# Fitting a minibinder to the All2439 protein

How do you grip a surface that is oily and charged at once? That is the problem at this site on the All2439 protein from Nostocaceae. Aromatic and aliphatic side chains lie among acids and bases, beside a loop rich in hydrogen-bonding groups. A binder has to cover the nonpolar parts while leaving the polar ones either a partner or access to water.

Here is the target: MISVCIYLFFNYNMIGKLNHNVNVSQEYEKLAREDEKVGLLLQEQGEHRHSIYFLIQAMEKYVRAKIFTFVDAKNPYFRKRERTHSIEDALDFLIEVISGNTVIREQVKNQLREYVVGEIKFNWLHNNLRYPFYSERYNSYSSFEITSHDNDVIAQKLKALKAFLADIDRFR

And here is the starting minibinder, 71 residues long: MSEEELRKAFLKHLKEKLKSKGYSVRNVSDDQLDEAYEEAVKEFAKENGVSEKEVRIASLKGFPSELLKGQ

Here is the predicted structure of the unmutated complex.
């Protein structure tokens, strides 16, 4: 009785349809492609701030899609690690799971840094694109100004990431 | 100890822990598994002189197929 009432309440107020037992890797990849499509369209329209927001989300989802091909999703440690929504945490986890060989892990880490992510602080950028934020250094509120060049840099990093992920199985 | 050896030994330890707690290895609930897993990680790491993180990472592959082997 109570479970039926709760079920009816949620369905009545819910936006969209909740699908269960999805293939997690495929779902992350699908959602990443949707984010990428919207981000690239926004780039074409000159909406650079919003484009970058979607492109960074696509990057994280592509990384998580790959991780789900390597691990068993029911594992308690994995379930704990996947709760964060951070591209840097996802990349760190990918490095941990790609190989048991520390030399190979270091190779993957170095290639990601040199050829894919560079020095960009993706989580900080993503978190601070949406709102003005207080800067303790300047005792005032700061906001990002995003140019077409910034948009191009992030779009290129997404392309590089996708290429790296497509070839990452060579490290296994 | 290799990662594969560590994983196999840990999953055997976890299986034994589940059985000792009276849990069904094949039909264990998430709460039962989480409880047994955390206890097994701590016990196994201490007994074998390895870090808990190394145990957790080793357990990521073959789970739950290796856990269910022979059930």
């Amino acid at each position: 009785m109570i479970s039926v009432c709760i079920y009816l309440f949620f369905n009545y107020n819910m936006i969209g349809k909740l699908n269960h037992n999805v293939n997690v890797s495929q779902e992350y990849e699908k959602l990443a492609r949707e984010d990428e499509k919207v981000g690239l369209l926004l780039q074409e329209q000159g909406e650079h701030r919003h484009s970058i927001y979607f492109l960074i989300q696509a990057m994280e989802k592509y990384v998580r899609a790959k991780i789900f091909t390597f691990v068993d999703a029911k594992n308690p440690y994995f379930r704990k690690r996947e709760r964060t929504h951070s591209i840097e945490d996802a990349l760190d986890f990918l490095i941990e799971v790609i190989s048991g060989n520390t030399v190979i892990r270091e190779q993957v880490k170095n290639q990601l840094r040199e050829y894919v992510v560079g020095e960009i602080k993706f989580n900080w950028l993503h978190n601070n694109l949406r709102y003005p934020f207080y800067s303790e250094r300047y005792n005032s509120y700061s906001s990002f100004e995003i140019t077409s060049h910034d948009n191009d840099v992030i779009a290129q990093k997404l392309k590089a990431l996708k290429a790296f992920l497509a070839d990452i199985d060579r490290f296994r | 100890m290799s990662e594969e050896e560590l994983r196999k030994a840990f999953l055997k330890h976890l299986k034994e822990k589940l059985k000792s707690k009276g849990y069904s290895v094949r039909n264990v609930s998430d709460d039962q598994l989480d409880e047994a897993y955390e206890e097994a990680v701590k016990e196994f790491a201490k007994e074998n002189g390895v870090s808990e993180k190394e145990v957790r990472i080793a357990s990521l592959k073959g789970f739950p197929s290796e856990l269910l082997k022979g059930q």

Nothing here is measured in an experiment; structures and binding effects alike are computed predictions.

In the starting model, the binder's second helix lays L33 and Y37 against target P76 and pairs D34 with target R79. Its third helix pairs K53 with target E96 and sets L60 among mostly nonpolar side chains. After a short turn, binder F63 covers the target loop around N75.

## The nonpolar patch and its surroundings

Introducing L60V into the binder increases its predicted affinity for the target. The leucine, at the end of helix 3, touches target V71, N75, Y77, F78 and F93. Valine sits against V71, F93 and V97, and its backbone hydrogen-bonds to that of target D72, while binder F63 gives up its bond to D72. Next door, binder K61 finds the backbone of V97 and no longer crowds the positive charge of target R172. Perhaps the shorter side chain lets this segment settle differently. This variant becomes the running best.

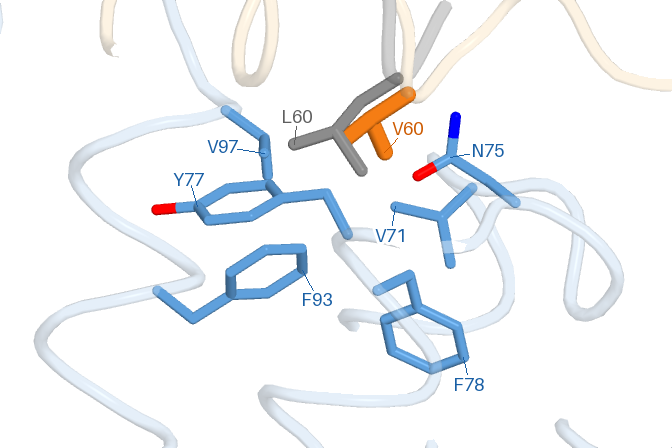
L60V with target V71, N75, Y77, F78, F93 and V97, showing the old side chain in gray, the new in orange and the target's residues in blue. Throughout, dashed lines are the polar contacts of just the one model drawn; the text follows the consensus of the predictions, so the two can differ.

With E3Q, the modelled complex seems more loosely bound. This position in helix 1 only grazes target G100, and glutamine also brushes R105. Elsewhere, binder V60 trades target F93 for N75. Removing a negative charge near an arginine may cost some attraction, though such light contacts are thin evidence. We keep E3.

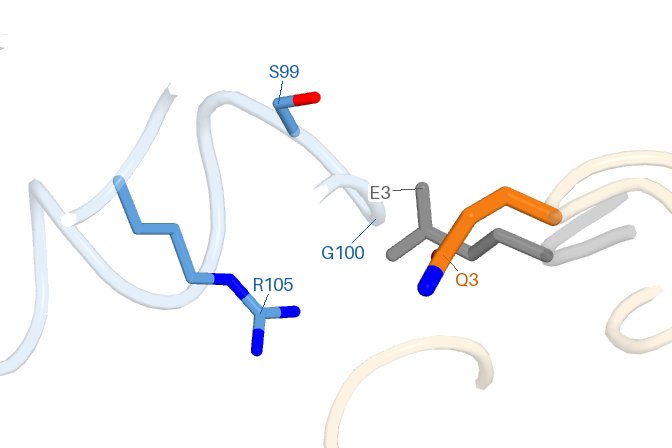
E3Q beside target S99, G100 and R105.

Once G62I is in the sequence, affinity is expected to be much lower. The glycine, in the turn after helix 3, has no lasting contact with the target, and isoleucine merely skims target D72. The salt bridge from binder E54 to target R105 disappears, and binder V60 again leaves F93 for N75. Glycine allows backbone angles that a branched residue resists, so the turn may need that freedom. G62 stays.

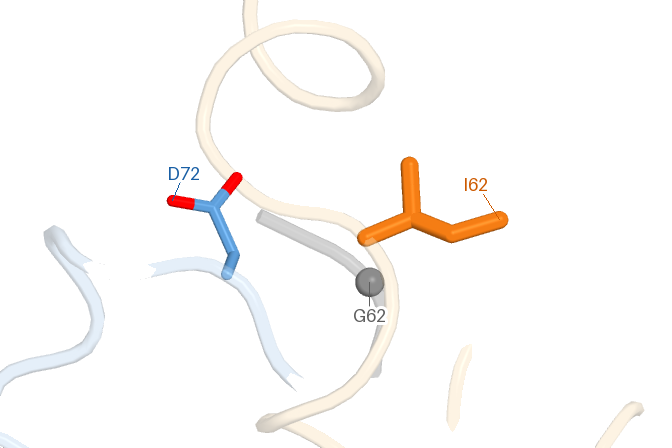
G62I next to target D72.

The K53R variant is predicted to bind more weakly than the running best. In helix 3, either side chain forms a salt bridge with target E96. Arginine also rests against E96, and binder S65 gains hydrogen bonding to target D72. But the arginine comes close to target R105, and that repulsion plausibly outweighs the gains. We stay with lysine.

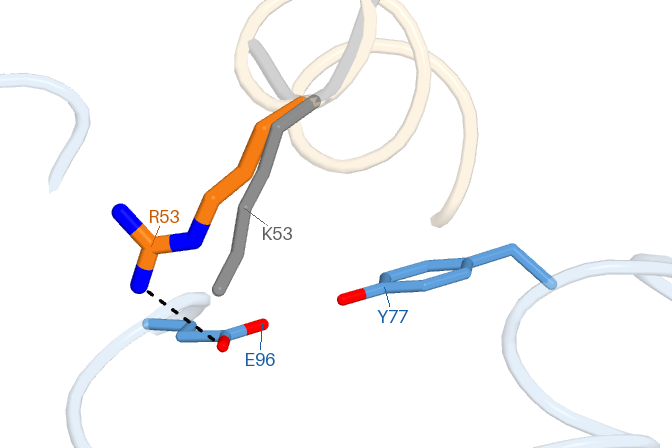
K53R with target Y77 and E96.

Assuming the binder acquires V60H, the complex is computed to be far less stable. Valine fits against target V71, F93 and V97, whereas the histidine variant cannot be placed reliably, so we have no new contacts to read. A polar ring is probably a poor match for this greasy spot. Valine remains.

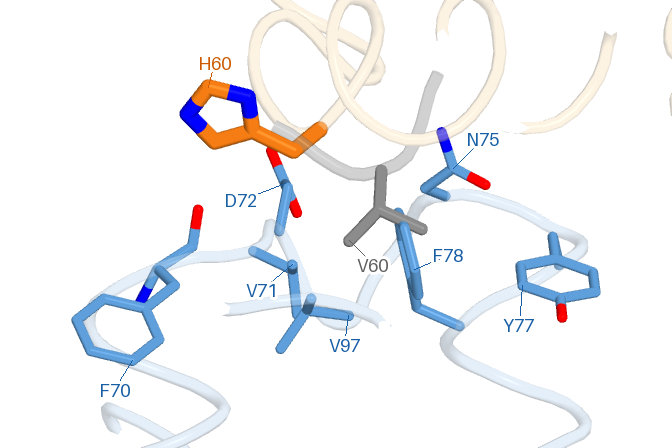
V60H among target F70, V71, D72, N75, Y77, F78 and V97.

In the K61L variant, predicted recognition of the target is much poorer than in the running best. From the binder's turn, lysine leans on target F70 and donates a hydrogen bond to the backbone of V97. Leucine preserves the F70 contact, but its side chain has no donor, and binder E54 also loses target R105. Nonpolar contact alone seems insufficient here, and we keep K61.

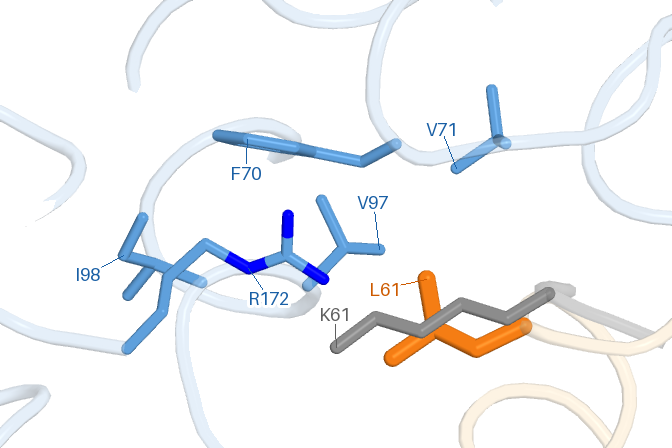
K61L with target F70, V71, V97, I98 and R172.

## The second helix and the charged rim

Introducing Y37I sharply decreases the binder's predicted affinity. The tyrosine projects from helix 2 onto target P76 and Y77; with isoleucine, no trustworthy arrangement of the complex emerges. A broad aromatic face suits proline and tyrosine rings, and a short branched chain presumably cannot cover them as well. Y37 stays.

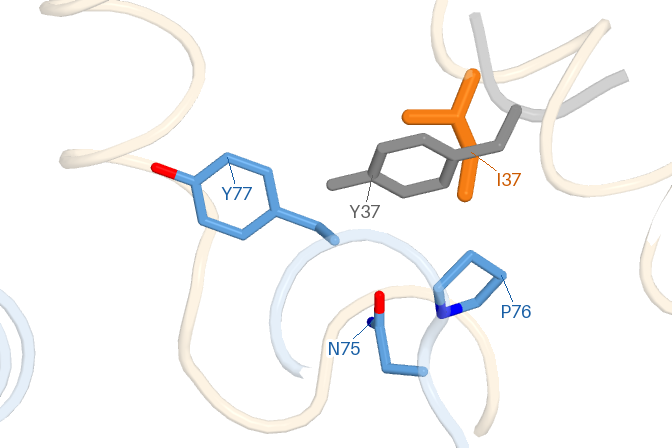
Y37I facing target N75, P76 and Y77.

With D34Y, also in helix 2, the complex looks more loosely bound in the prediction. Aspartate forms a salt bridge with target R79, while tyrosine makes only glancing contact with P76. Binder D30 loses touch with R79 too. A new contact between binder P64 and target K74 apparently does not repay the lost charge pair, so we retain D34.

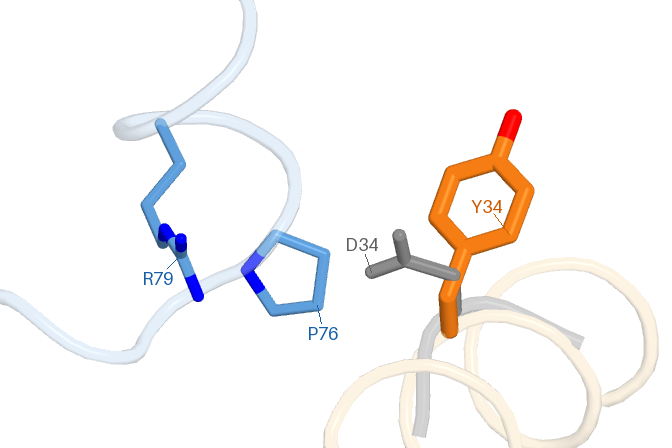
D34Y near target P76 and R79.

Once E54I is in helix 3, computed affinity is far lower. The glutamate pairs with target R105, and the isoleucine variant has no dependable binding position. Losing that pair while putting a greasy group in polar surroundings is a possible cause. The running best is unchanged.

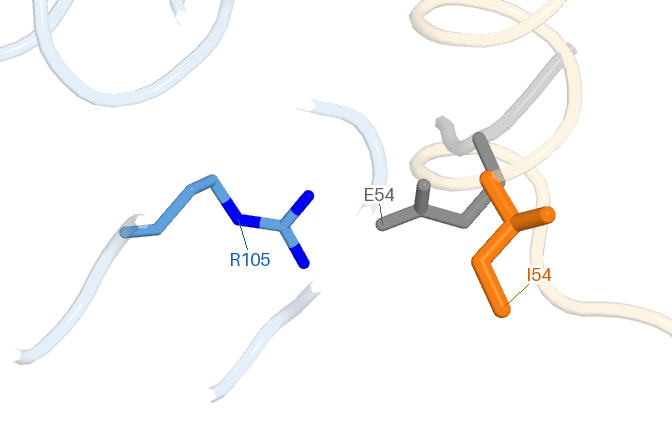
E54I opposite target R105.

Back in the turn, the K61R variant is expected to show weaker binding than the running best. Arginine hydrogen-bonds to the backbone of target I98 as well as V97, but it gives up lysine's contact with F70 and approaches target R172. Keeping a donor may explain why it fares better than leucine, and the neighboring positive charge why it trails lysine. K61 stays.

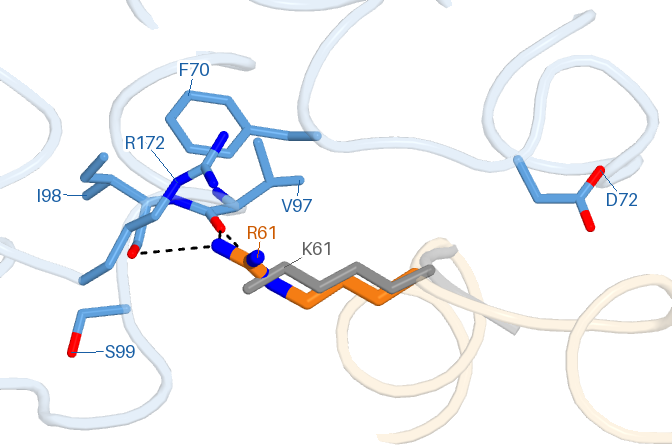
K61R with target F70, V97, I98 and R172 among the residues drawn.

If the binder acquires D30W, the modelled complex becomes much less stable. In the running best, this helix 2 aspartate forms a salt bridge with target K74 and touches R79. The tryptophan variant's placement is uncertain, so we can only infer that a small acid suits these basic neighbors better than a bulky, neutral ring. We keep D30.

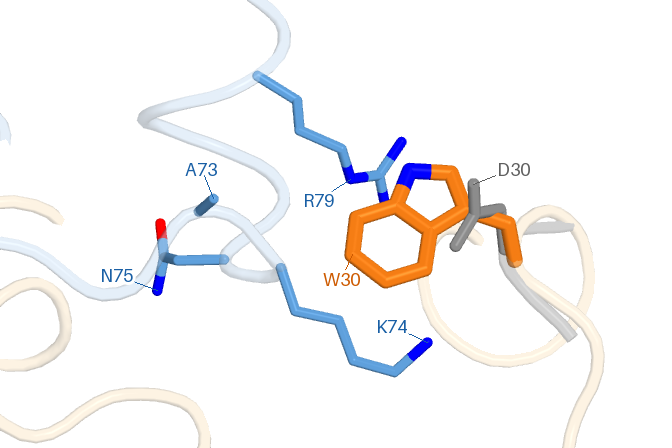
D30W, with the variant laid onto the earlier design's pose, beside target A73, K74, N75 and R79.

In the E54R variant, computed recognition is poorer than in the running best. The glutamate's bridge to target R105 is gone, and arginine finds no regular partner. Notice that reversing the charge costs less than isoleucine does. Charge alone therefore cannot explain this position; arginine's polarity and its comfort in a helix may soften the loss. E54 remains.

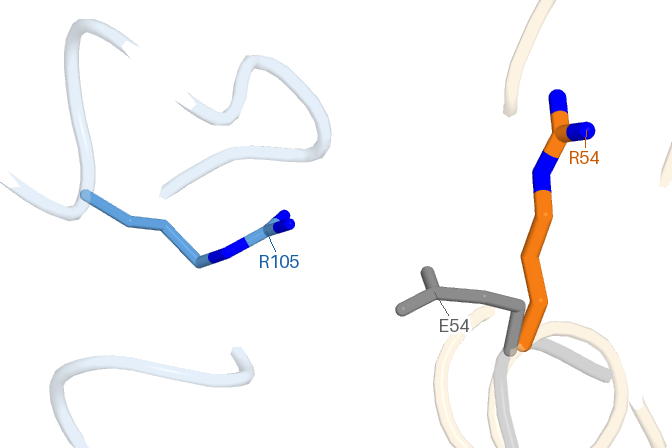
E54R alongside target R105.

## Along the target's loop

Introducing P64M into helix 4 increases the binder's predicted affinity. Proline simply rests on target D72. Methionine keeps that contact, reaches target K74 and makes a backbone hydrogen bond to D72. Proline lacks an amide hydrogen, so the gain may come from freeing the backbone as much as from the longer side chain. Binder V60 also trades target F93 for N75, but that shift accompanies several losing swaps and explains little. The running best is now L60V/P64M.

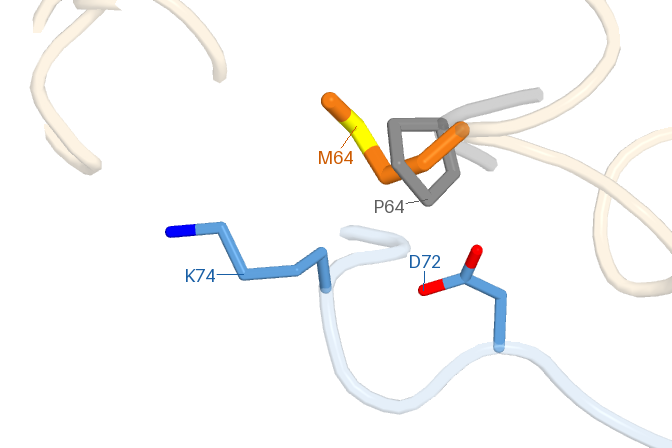
P64M with target D72 and K74.

With S59G, the predicted complex seems more loosely bound. Near the end of helix 3, serine hydrogen-bonds to target N75 through both backbone and side chain, and glycine keeps only the backbone link. The losses spread: binder V60 drops its bond to target D72, binder K61 leaves target F70, and binder E54 parts from target R105. The missing hydroxyl and a floppier helix could both contribute. We keep serine.

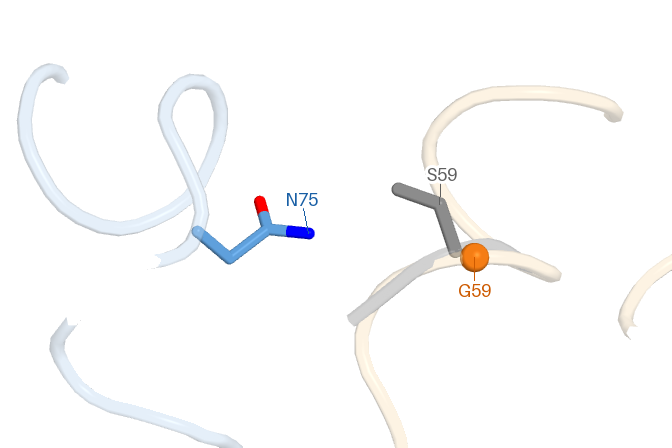
S59G beside target N75.

Once V60L restores the original leucine, predicted affinity is about unchanged. Valine here touches target V71, N75 and V97 and bonds to the backbone of D72. Leucine forgoes that bond and contacts V71, Y77, F78 and F93. So valine's earlier advantage seems to depend on context, perhaps mattering less now that binder M64 holds D72. The running best keeps valine.

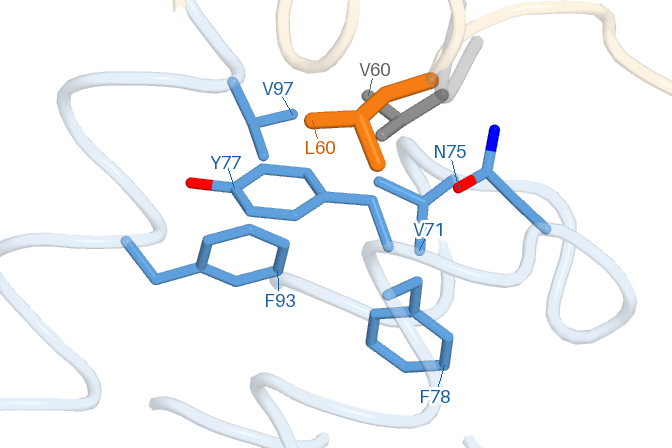
V60L among target V71, N75, Y77, F78, F93 and V97.

## The faces of the third and fourth helices

The R56I variant is predicted to bind more strongly than the running best. Both side chains reach from helix 3 to target Y77, but isoleucine does so without a charge. Around it, binder Y37 gains contact and a hydrogen bond with target N75, and binder I57 meets target F93. Meanwhile binder E3 loses its bond to target G100, binder E54 its bridge to R105, and binder V60 its contact with N75. A compact nonpolar residue may seat the center well enough to offset those losses. We carry R56I forward.

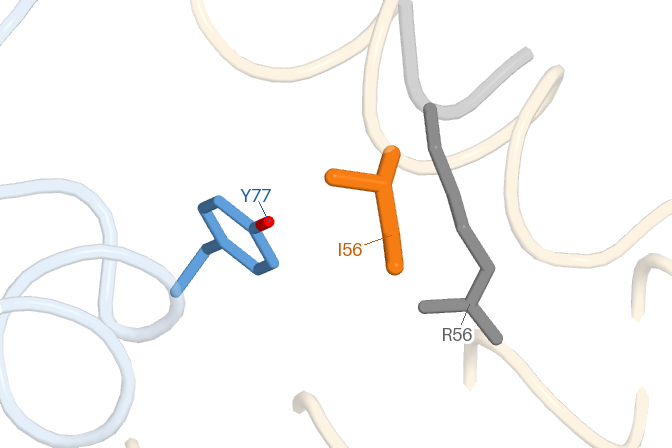
R56I against target Y77.

Assuming the binder acquires K53E, the complex is expected to be far less stable. Lysine lies along target E96 and forms a salt bridge with it, while glutamate makes no persistent target contact. The likely reason is that an attraction has become a repulsion between acids. K53 stays.

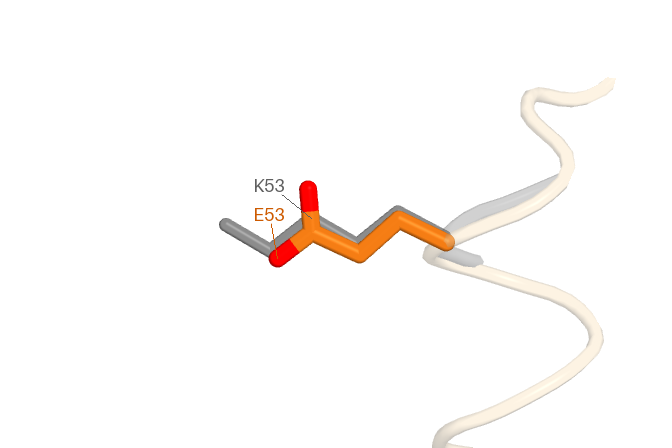
K53E, with the old binder laid onto the new pose and no target residue near enough to draw.

In the F63W variant, modelled recognition is poorer than in the running best. Phenylalanine, in helix 4, covers target D72, N75 and P76. Tryptophan keeps these, adds K74 and hydrogen-bonds to its backbone, while binder I57 gains target V97 and binder V60 regains N75. The contacts do not explain the decline, a reminder that a busier interface need not be a better one. We keep F63.

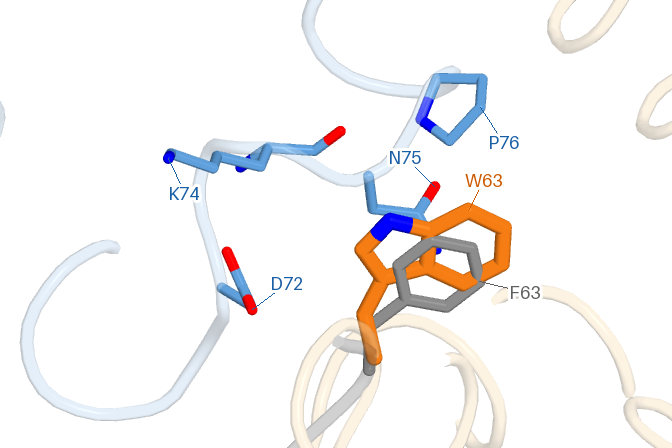
F63W over target D72, K74, N75 and P76.

## The whole interface

The best design overall carries R56I/L60V/P64M. It is predicted to bind far better than the start, and its interface is modelled with confidence.

Here is its sequence: MSEEELRKAFLKHLKEKLKSKGYSVRNVSDDQLDEAYEEAVKEFAKENGVSEKEVIIASVKGFMSELLKGQ

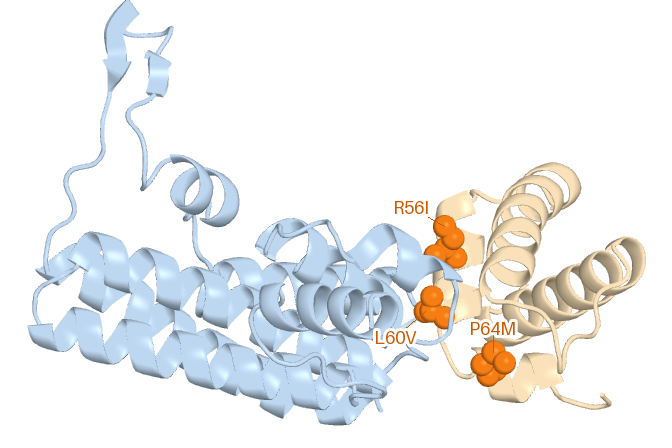
The whole final complex, with the target pale blue, the binder pale orange and the side chains that differ from the start as orange spheres.

So what does this target want? At the center, the predictions favor aromatic and modestly sized nonpolar side chains: binder Y37 over target P76 and Y77, I56 on target Y77, and F63 over the target loop. Binder V60 ends up against target V71 and F78, with leucine about as good once M64 is present. Along the loop, they favor hydrogen bonds, from binder S59 to target N75 and from the backbone of binder positions 60 and 64 to target D72. In the binder's turn, they favor lysine at 61, reaching the backbone of target V97, and glycine at 62.

Around the rim, the predictions favor complementary charge: binder acids at 30 and 34 near target R79, and lysine at 53 facing target E96. The final model also pairs binder E38 with target K80 and binder E3 with target R105. Glutamate is the best residue tried at binder position 54, although its salt bridge is absent in the end.

What should a binder avoid? The predictions argue against a polar ring at 60, isoleucine at 37 or 62, glycine at 59, leucine at 61, an acid at 53, and hydrophobic replacements for the rim acids. Even conservative enlargements, arginine at 53 or 61 and tryptophan at 63, are predicted to weaken binding.